# Fitting an antibody Fv to aminodeoxychorismate lyase

How does an antibody grip a surface of acidic side chains, exposed backbone and scattered aromatic rings? Carboxylates and peptide groups are comfortable in water, so a binder that covers them must supply replacement partners. That is the problem at this site on aminodeoxychorismate lyase from Bacillaceae. The structures and binding outcomes here all come from computation, not measurement.

Target, possibly one domain of the enzyme: MKRTTRAFAAGMLFATTILAIVHYTNDKQYTTISEQQYEQIVAERNELAEKLEKQKKEIEKTTPSQKEKVYIYTLTIAKGEASRDVANRLEQAHIIDDAQSFLTYLDTHQLTRALRPGTYVVTSDMSYEQITKKITK

Starting Fv: VH: QVQLVQSGAEVKKPGASVKVSCKASGYTFNLALFNWVRQAPGQGLEWIGWIDTELDDTKYNEKFKGRVTMTRDTSISTAYMELSRLRSDDTAVYYCATGRSNRRYNLVYWGQGTLVTVSS VL: DIQMTQSPSSLSASVGDRVTITCKASQNIGTKLAWFQQKPGKAPKALIYSASLLQSGVPSRFSGSGSGTDFTLTISSLQPEDFATYYCQQYLNGVLTFGQGTKLEIK

Predicted starting complex, target first:
């Protein structure tokens, strides 16, 4: 039974988001996440998790060859954070296979300094382009 | 359904060149690295290089430096590998292979292979 | 240049056996390692990426482990269809290197 693994992962994602909000209130004007933005992020994360669970069940029914895990990760980018650290976390969360390949993609598109602080939901079936669009706009 | 379809077998003489094509379908061509890997009869796999089809950038195995050129034509979703100054030890099956856009070195899609025979 | 050395070069095993194939890198490659299966006359089939992550459609009897320089592919209960040659492949810094292969024969 893998309830513990999923509950732990979900708990860590919520805790990370909550801690980001608390840290920002202590130091300066808090403009990163409003209550409405927080609710939207949680709703998006929950909707994606539900879609992935339904898709997984449909795949298990129809074709055993599509028993691929799809990872979901809530990425929090701090102001001034190095793009290498962001890329490393994406690799560690199994969203991408190679942090350096992603950094090269960013650098070639002149986006290495264009990462926006914020909280984003990404999945392991997203392309470099899809991830980049989310975190640079 | 991703498919990589390669050009047909070739017979060449030493000193000639060969250009192998790899046409992709069911795949976003301009978001991938297309790798070329060869296998001589009874031997292991040998990486030749890759081309980034978006950036038109390449990386080659140093063994093939000066003899290999990789190109692409995005309008027909086709990658090419040209190997020049062929020798008899270049006789091999040549594969194209690629990964998903977020797992670019994870070679999950392979062409059927192209036999290149170099003999006098 | 990173060299990949597989052990053993060949082995024979019976259906149901646990089989272990190792791969050593000449320098630290982290977890940037893949495993492939190849049957005669066929293109290679990807089994594992990032040292331990199973590809879609690969039976769960296959598993990978290791980091740094020492890596292992394990087949927990060998099946007749697992007769093949197995290759490891590193991909650090966008340079790909295959091991020399391990031929697995079923007896």

H: and L: mark the binder's heavy and light chains, and unprefixed residues belong to the target. Numbering runs sequentially along each chain and follows no antibody scheme. Each trial edits the baseline, the best design so far.

## CDR-H3 and its neighbours

Trial 1 is H:p.Asn102Phe + H:p.Arg103Ser. H:Asn102 hydrogen-bonds to the backbone of Ile95, Asp97, Ser124 and Met126 and rests against Met126 and Tyr128. H:Arg103 forms a salt bridge with Glu68 and lies against Asp97.

Judged against the baseline, the pair confers diminished predicted binding, and the variant cannot be placed reliably. Phenylalanine lacks the amide that addresses the target's backbone, and serine lacks the charge. Either loss could be responsible.

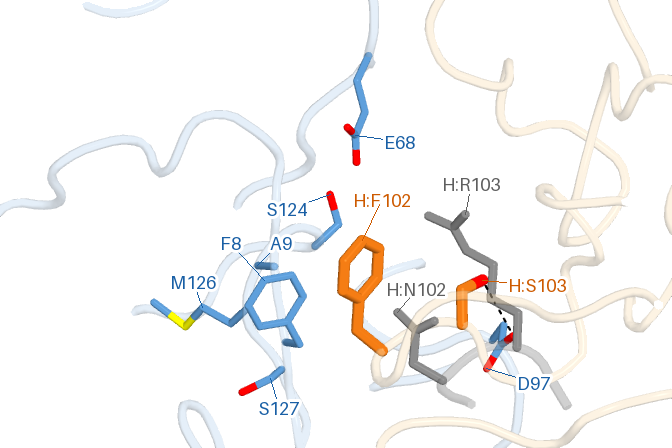
H:p.Asn102Phe + H:p.Arg103Ser near Glu68, Asp97, Ser124 and Met126, with old side chains gray, new ones orange and target residues blue. These views use one predicted model apiece and draw its polar contacts as dashes; the text counts only contacts that most of the models share.

Trial 2 is H:p.Ser101Asp + H:p.Tyr105Ser + L:p.Thr31Ser. H:Ser101 touches Ser127, H:Tyr105 covers Asp98 and the target's Ser101, and L:Thr31 has no lasting contact.

In summary, this is a predicted setback, with no dependable pose. Losing the ring's surface or bringing a carboxylate to an acidic site might explain it.

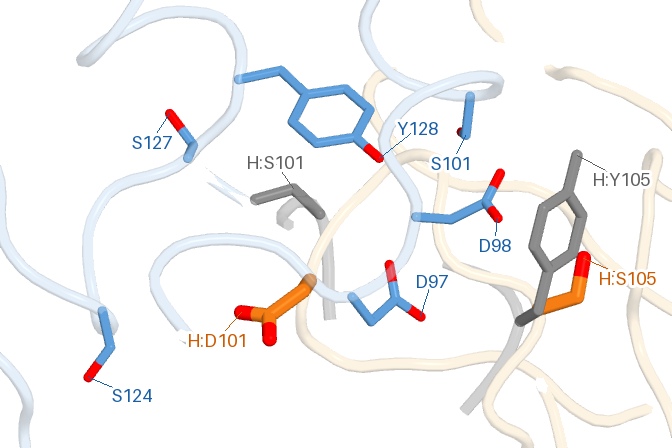
H:p.Ser101Asp + H:p.Tyr105Ser, overlaid on the baseline pose, near Asp97, Asp98, Ser101 and Ser127.

Trial 3 is H:p.Leu55Asp + H:p.Ser101His. H:Leu55, in CDR-H2, leans on the helical Thr108, while H:Ser101 meets Ser127.

Given these edits, the variant is expected to fall short of the baseline. Its placement is uncertain. Aspartate may be a poor substitute for a nonpolar contact, or histidine may need too much room.

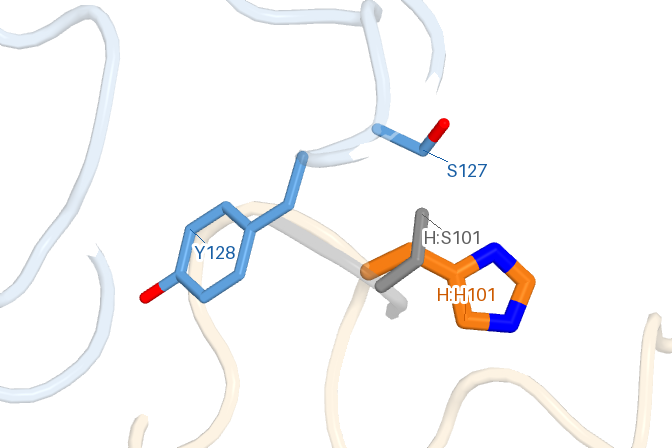
H:p.Ser101His beside Ser127 and Tyr128.

Trial 4 is H:p.Ser101Gly + L:p.Lys32Gly. Along with the serine touching Ser127, it replaces a CDR-L1 lysine that forms salt bridges with Glu91 and Asp98.

The target is predicted to associate less readily with this variant, and no trustworthy arrangement emerges. Losing the positive charge is a plausible cause, though glycine can also loosen both loops.

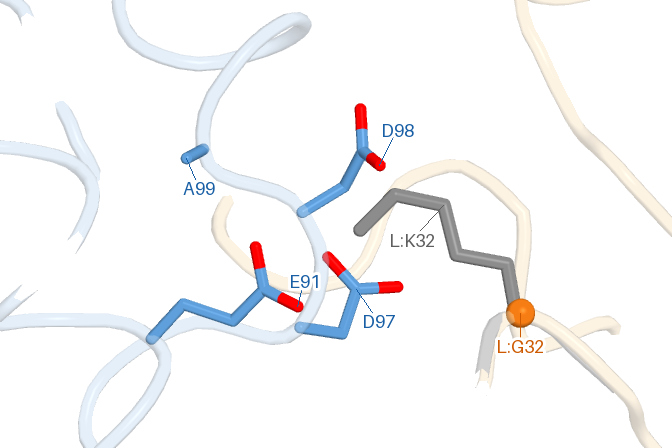
L:p.Lys32Gly, overlaid on the baseline pose, near Glu91, Asp97 and Asp98.

## CDR-L2 and the Gln66–Glu68 loop

Trial 5 is L:p.Leu54Val, at a leucine with no persistent target contact.

The prediction is an improvement on the baseline, so the edit is kept. Valine meets Gln66, and the backbones of L:Val58 and L:Pro59 gain hydrogen bonds to that residue. A shorter side chain may let the target loop settle closer.

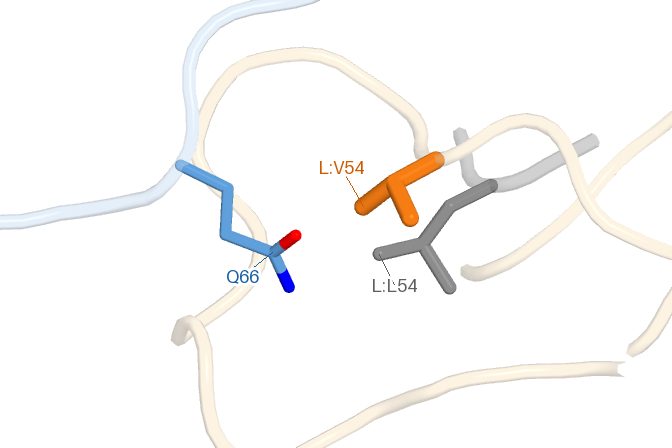
L:p.Leu54Val beside Gln66.

Trial 6 is L:p.Ser56Gly. In the new baseline, this serine only grazes Gln66 and Glu68.

Judged against the baseline, the edit confers essentially no change in predicted binding and is not adopted. Glycine brushes the same residues and Lys67, while the L:Val58 hydrogen bond disappears. The serine side chain seems to contribute little.

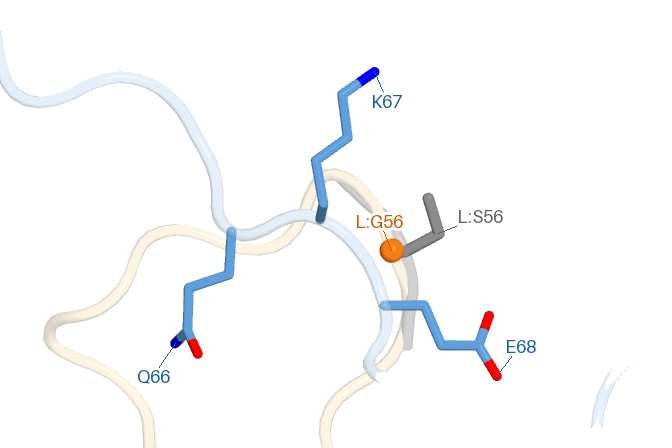
L:p.Ser56Gly near Gln66, Lys67 and Glu68, with the old binder overlaid on the new pose.

## Around Asp97, and back to CDR-L2

Trial 7 is H:p.Tyr105Phe + L:p.Ser56Gly + L:p.Tyr91Phe. H:Tyr105 lies against Asp98 and hydrogen-bonds through its backbone to Asp97. L:Ser56 skims Gln66 and Glu68, and L:Tyr91, in CDR-L3, skims Asp97.

The set amounts to a predicted improvement, and all three edits carry forward. Their own contacts persist. H:Arg103 and L:Lys32 gain hydrogen bonds to the backbone of His94 and Asp97, respectively, while L:Pro59 loses its bond to Gln66. Since the glycine was neutral alone, shedding a tyrosine hydroxyl that is costly to bury may be what helps, but neither ring edit is isolated.

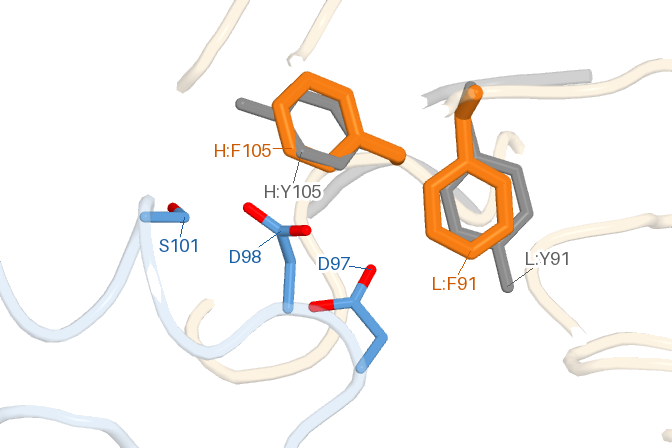
H:p.Tyr105Phe + L:p.Tyr91Phe near Asp97, Asp98 and Ser101.

Trial 8 is H:p.Arg104Lys. The arginine rests against Tyr128, hydrogen-bonds to the target's Ser101, and binds Asp97 through its backbone.

Given this edit, the variant is expected to bind less well than the baseline. Lysine keeps the Tyr128 and Asp97 contacts but loses the bond to Ser101. H:Ser101 also leaves Ser127, and L:Lys32 loses its bond to the Asp97 backbone. Charge is conserved, so the flat guanidinium group and its wider reach of hydrogen-bond donors probably matter.

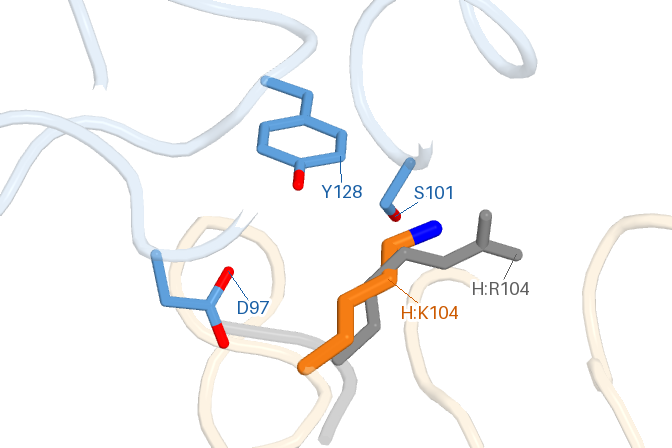
H:p.Arg104Lys among Asp97, Ser101 and Tyr128.

Trial 9 is L:p.Val54Ser. The valine now makes only glancing contact with Gln66 and Glu68.

The modelled variant associates about as readily as the baseline, which stays in place. Serine touches just as lightly, and H:Arg103 trades its His94 hydrogen bond for one to Ser124. This suggests that valine's advantage over leucine comes from smaller size more than nonpolar character.

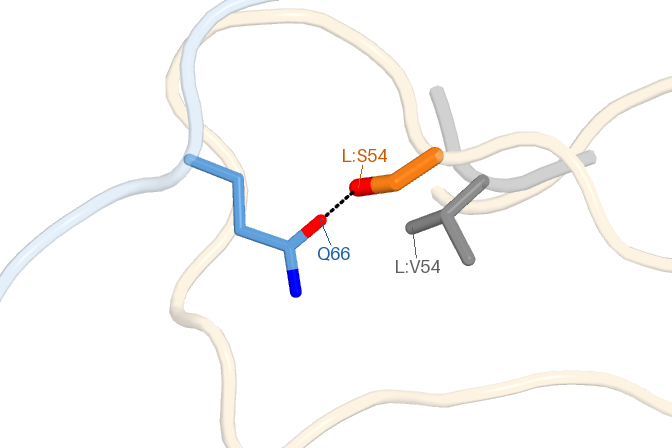
L:p.Val54Ser beside Gln66.

## CDR-H2 and the Thr108 helix

Trial 10 is H:p.Leu55Tyr + L:p.Phe91Met. The leucine sits against Thr108, and the phenylalanine brushes Asp97.

The prediction is a regression from the baseline. Tyrosine keeps the Thr108 contact and adds a hydrogen bond to its backbone, while methionine makes no stable contact. The added bond evidently does not rescue the pair. Tyrosine's bulk or the loss of the light-chain ring could be the cost.

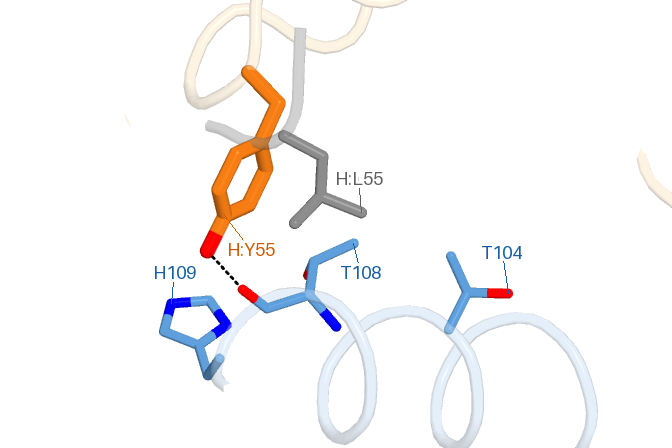
H:p.Leu55Tyr near Thr104, Thr108 and His109.

Trial 11 is H:p.Asp52Asn + H:p.Leu55Ile. The aspartate has no regular partner on the target, and the leucine again touches Thr108.

Judged against the baseline, the pair confers improved predicted binding and is retained. Isoleucine still meets Thr108, and asparagine remains out of contact. The H:Ser101 contact with Ser127 lapses, as do the bonds from H:Arg103 to His94 and from L:Lys32 to Asp97. The contacts do not explain the gain, though reduced negative charge or a better-fitting branched side chain might.

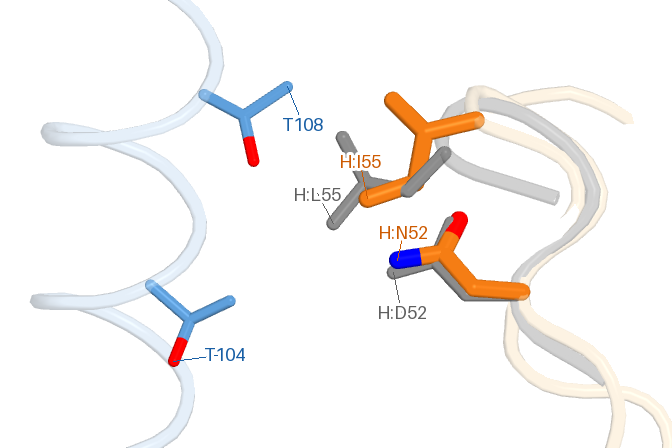
H:p.Asp52Asn + H:p.Leu55Ile near Thr104 and Thr108.

## CDR-H1 and CDR-H3

Trial 12 is H:p.Leu31Phe + H:p.Phe105Leu. H:Leu31 grazes the target's Tyr105. H:Phe105 covers Asp98 and binds Asp97 through its backbone.

The result is a large predicted setback, leaving no credible pose. As in trial 2, the ring at H:105 is removed, which hints that it supports the interface. Crowding at H:31 is also possible.

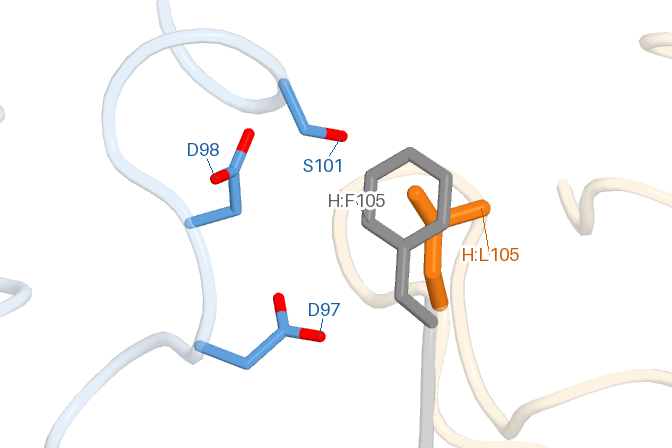
H:p.Phe105Leu, overlaid on the baseline pose, near Asp97, Asp98 and Ser101.

Trial 13 is H:p.Leu31Asp, changing only the leucine that grazes Tyr105.

Given this edit, the variant is expected to surpass the baseline, and it takes over. Aspartate lightly touches Ser127. H:Ser101 regains Ser127 and hydrogen-bonds to the Tyr128 backbone, while L:Lys32 recovers its bond to Asp97. A smaller, polar residue at this edge may help CDR-H3 seat itself.

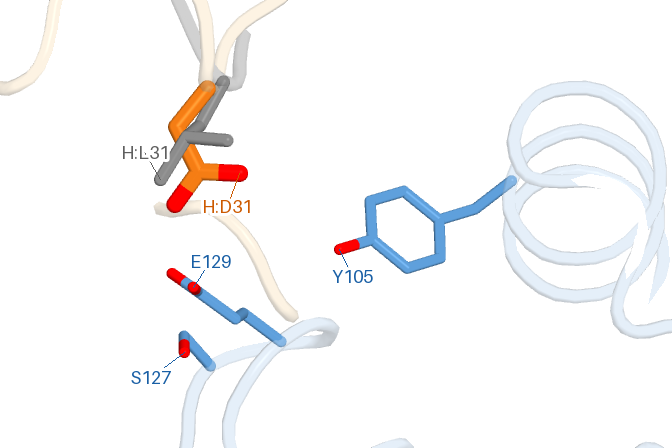
H:p.Leu31Asp near Tyr105, Ser127 and Glu129.

Trial 14 is H:p.Asn30Thr + H:p.Val108Glu. Neither original residue holds a contact with the target.

The target is predicted to associate more readily with this variant, so both edits stay. Threonine remains out of contact, and glutamate comes near the like-charged Glu68, which would ordinarily be unfavorable. Meanwhile, the backbone of H:Asn106 gains a hydrogen bond to Asp97. The edited residues' contacts do not account for the gain, so an indirect effect on loop shape is possible.

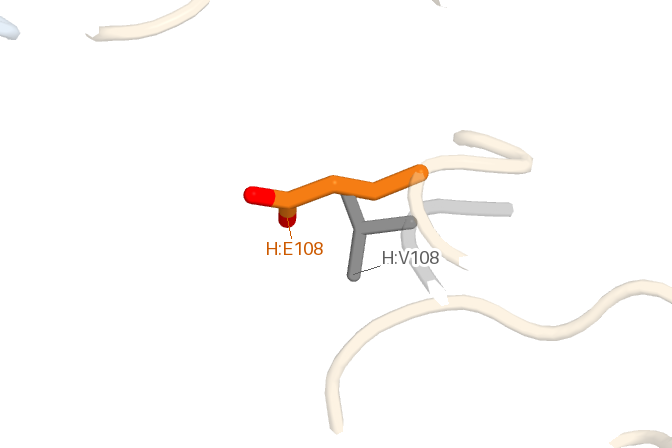
H:p.Val108Glu, with no target residue close enough to be drawn.

Trial 15 is H:p.Ser101Ala + H:p.Asn106Asp. The serine touches Ser127 and hydrogen-bonds to the Tyr128 backbone, while the asparagine's backbone binds Asp97.

The prediction is a large regression from the baseline. Alanine keeps the Ser127 contact but loses the hydrogen bond. Aspartate loses the bond to Asp97 and places a negative charge beside it. Repulsion and the missing hydroxyl may both contribute.

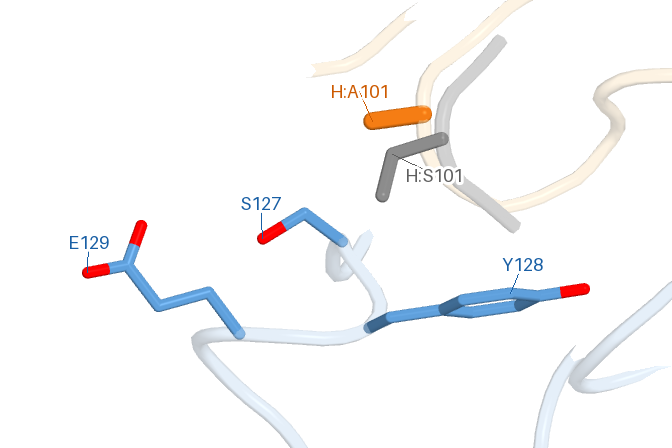
H:p.Ser101Ala near Ser127, Tyr128 and Glu129.

## What the target asks of a binder

The best design comes from trial 14. It has a confidently modelled interface and is predicted to bind far better than the start. It carries H:p.Asn30Thr + H:p.Leu31Asp + H:p.Asp52Asn + H:p.Leu55Ile + H:p.Tyr105Phe + H:p.Val108Glu + L:p.Leu54Val + L:p.Ser56Gly + L:p.Tyr91Phe.

Its sequence: VH: QVQLVQSGAEVKKPGASVKVSCKASGYTFTDALFNWVRQAPGQGLEWIGWINTEIDDTKYNEKFKGRVTMTRDTSISTAYMELSRLRSDDTAVYYCATGRSNRRFNLEYWGQGTLVTVSS VL: DIQMTQSPSSLSASVGDRVTITCKASQNIGTKLAWFQQKPGKAPKALIYSASLVQGGVPSRFSGSGSGTDFTLTISSLQPEDFATYYCQQFLNGVLTFGQGTKLEIK

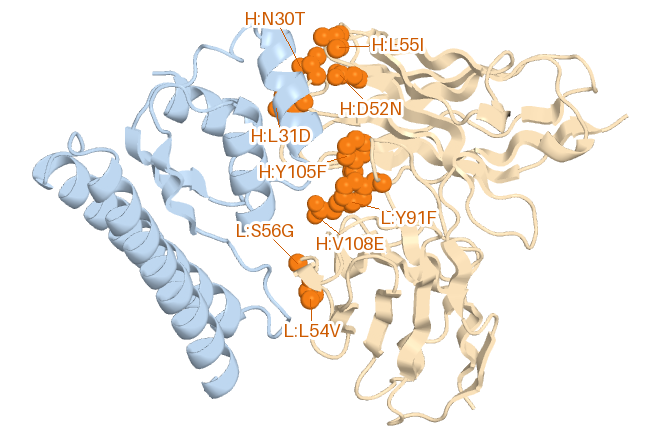
The whole final complex, with the target pale blue, the binder pale orange and side chains that differ from the start as orange spheres.

The predictions favor a CDR-H3 that surrounds Asp97 with backbone hydrogen bonds and keeps a small hydroxyl at H:101, an amide at H:102, arginine at H:104 and an aromatic ring at H:105. They also favor positive partners for the acids: H:Arg100 and H:Arg103 for Glu68, and L:Lys32 for Glu91 and Asp98. Among these, only the H:104 preference rests on a single edit.

At the edges, the favored design has H:Glu54 bonding to His109, a branched aliphatic at H:55 against Thr108, aspartate at H:31, and L:Leu53 against Tyr71 and His94. A small residue at L:54 appears to suit the Gln66 loop.

The predictions argue against shortening H:Arg104 to lysine and, less directly, against replacing H:Ser101, stripping the salt bridges, removing the H:105 ring or putting a carboxylate beside Asp97. Acidic residues are accepted at H:31 and H:108, so where a charge sits seems to matter more than the total.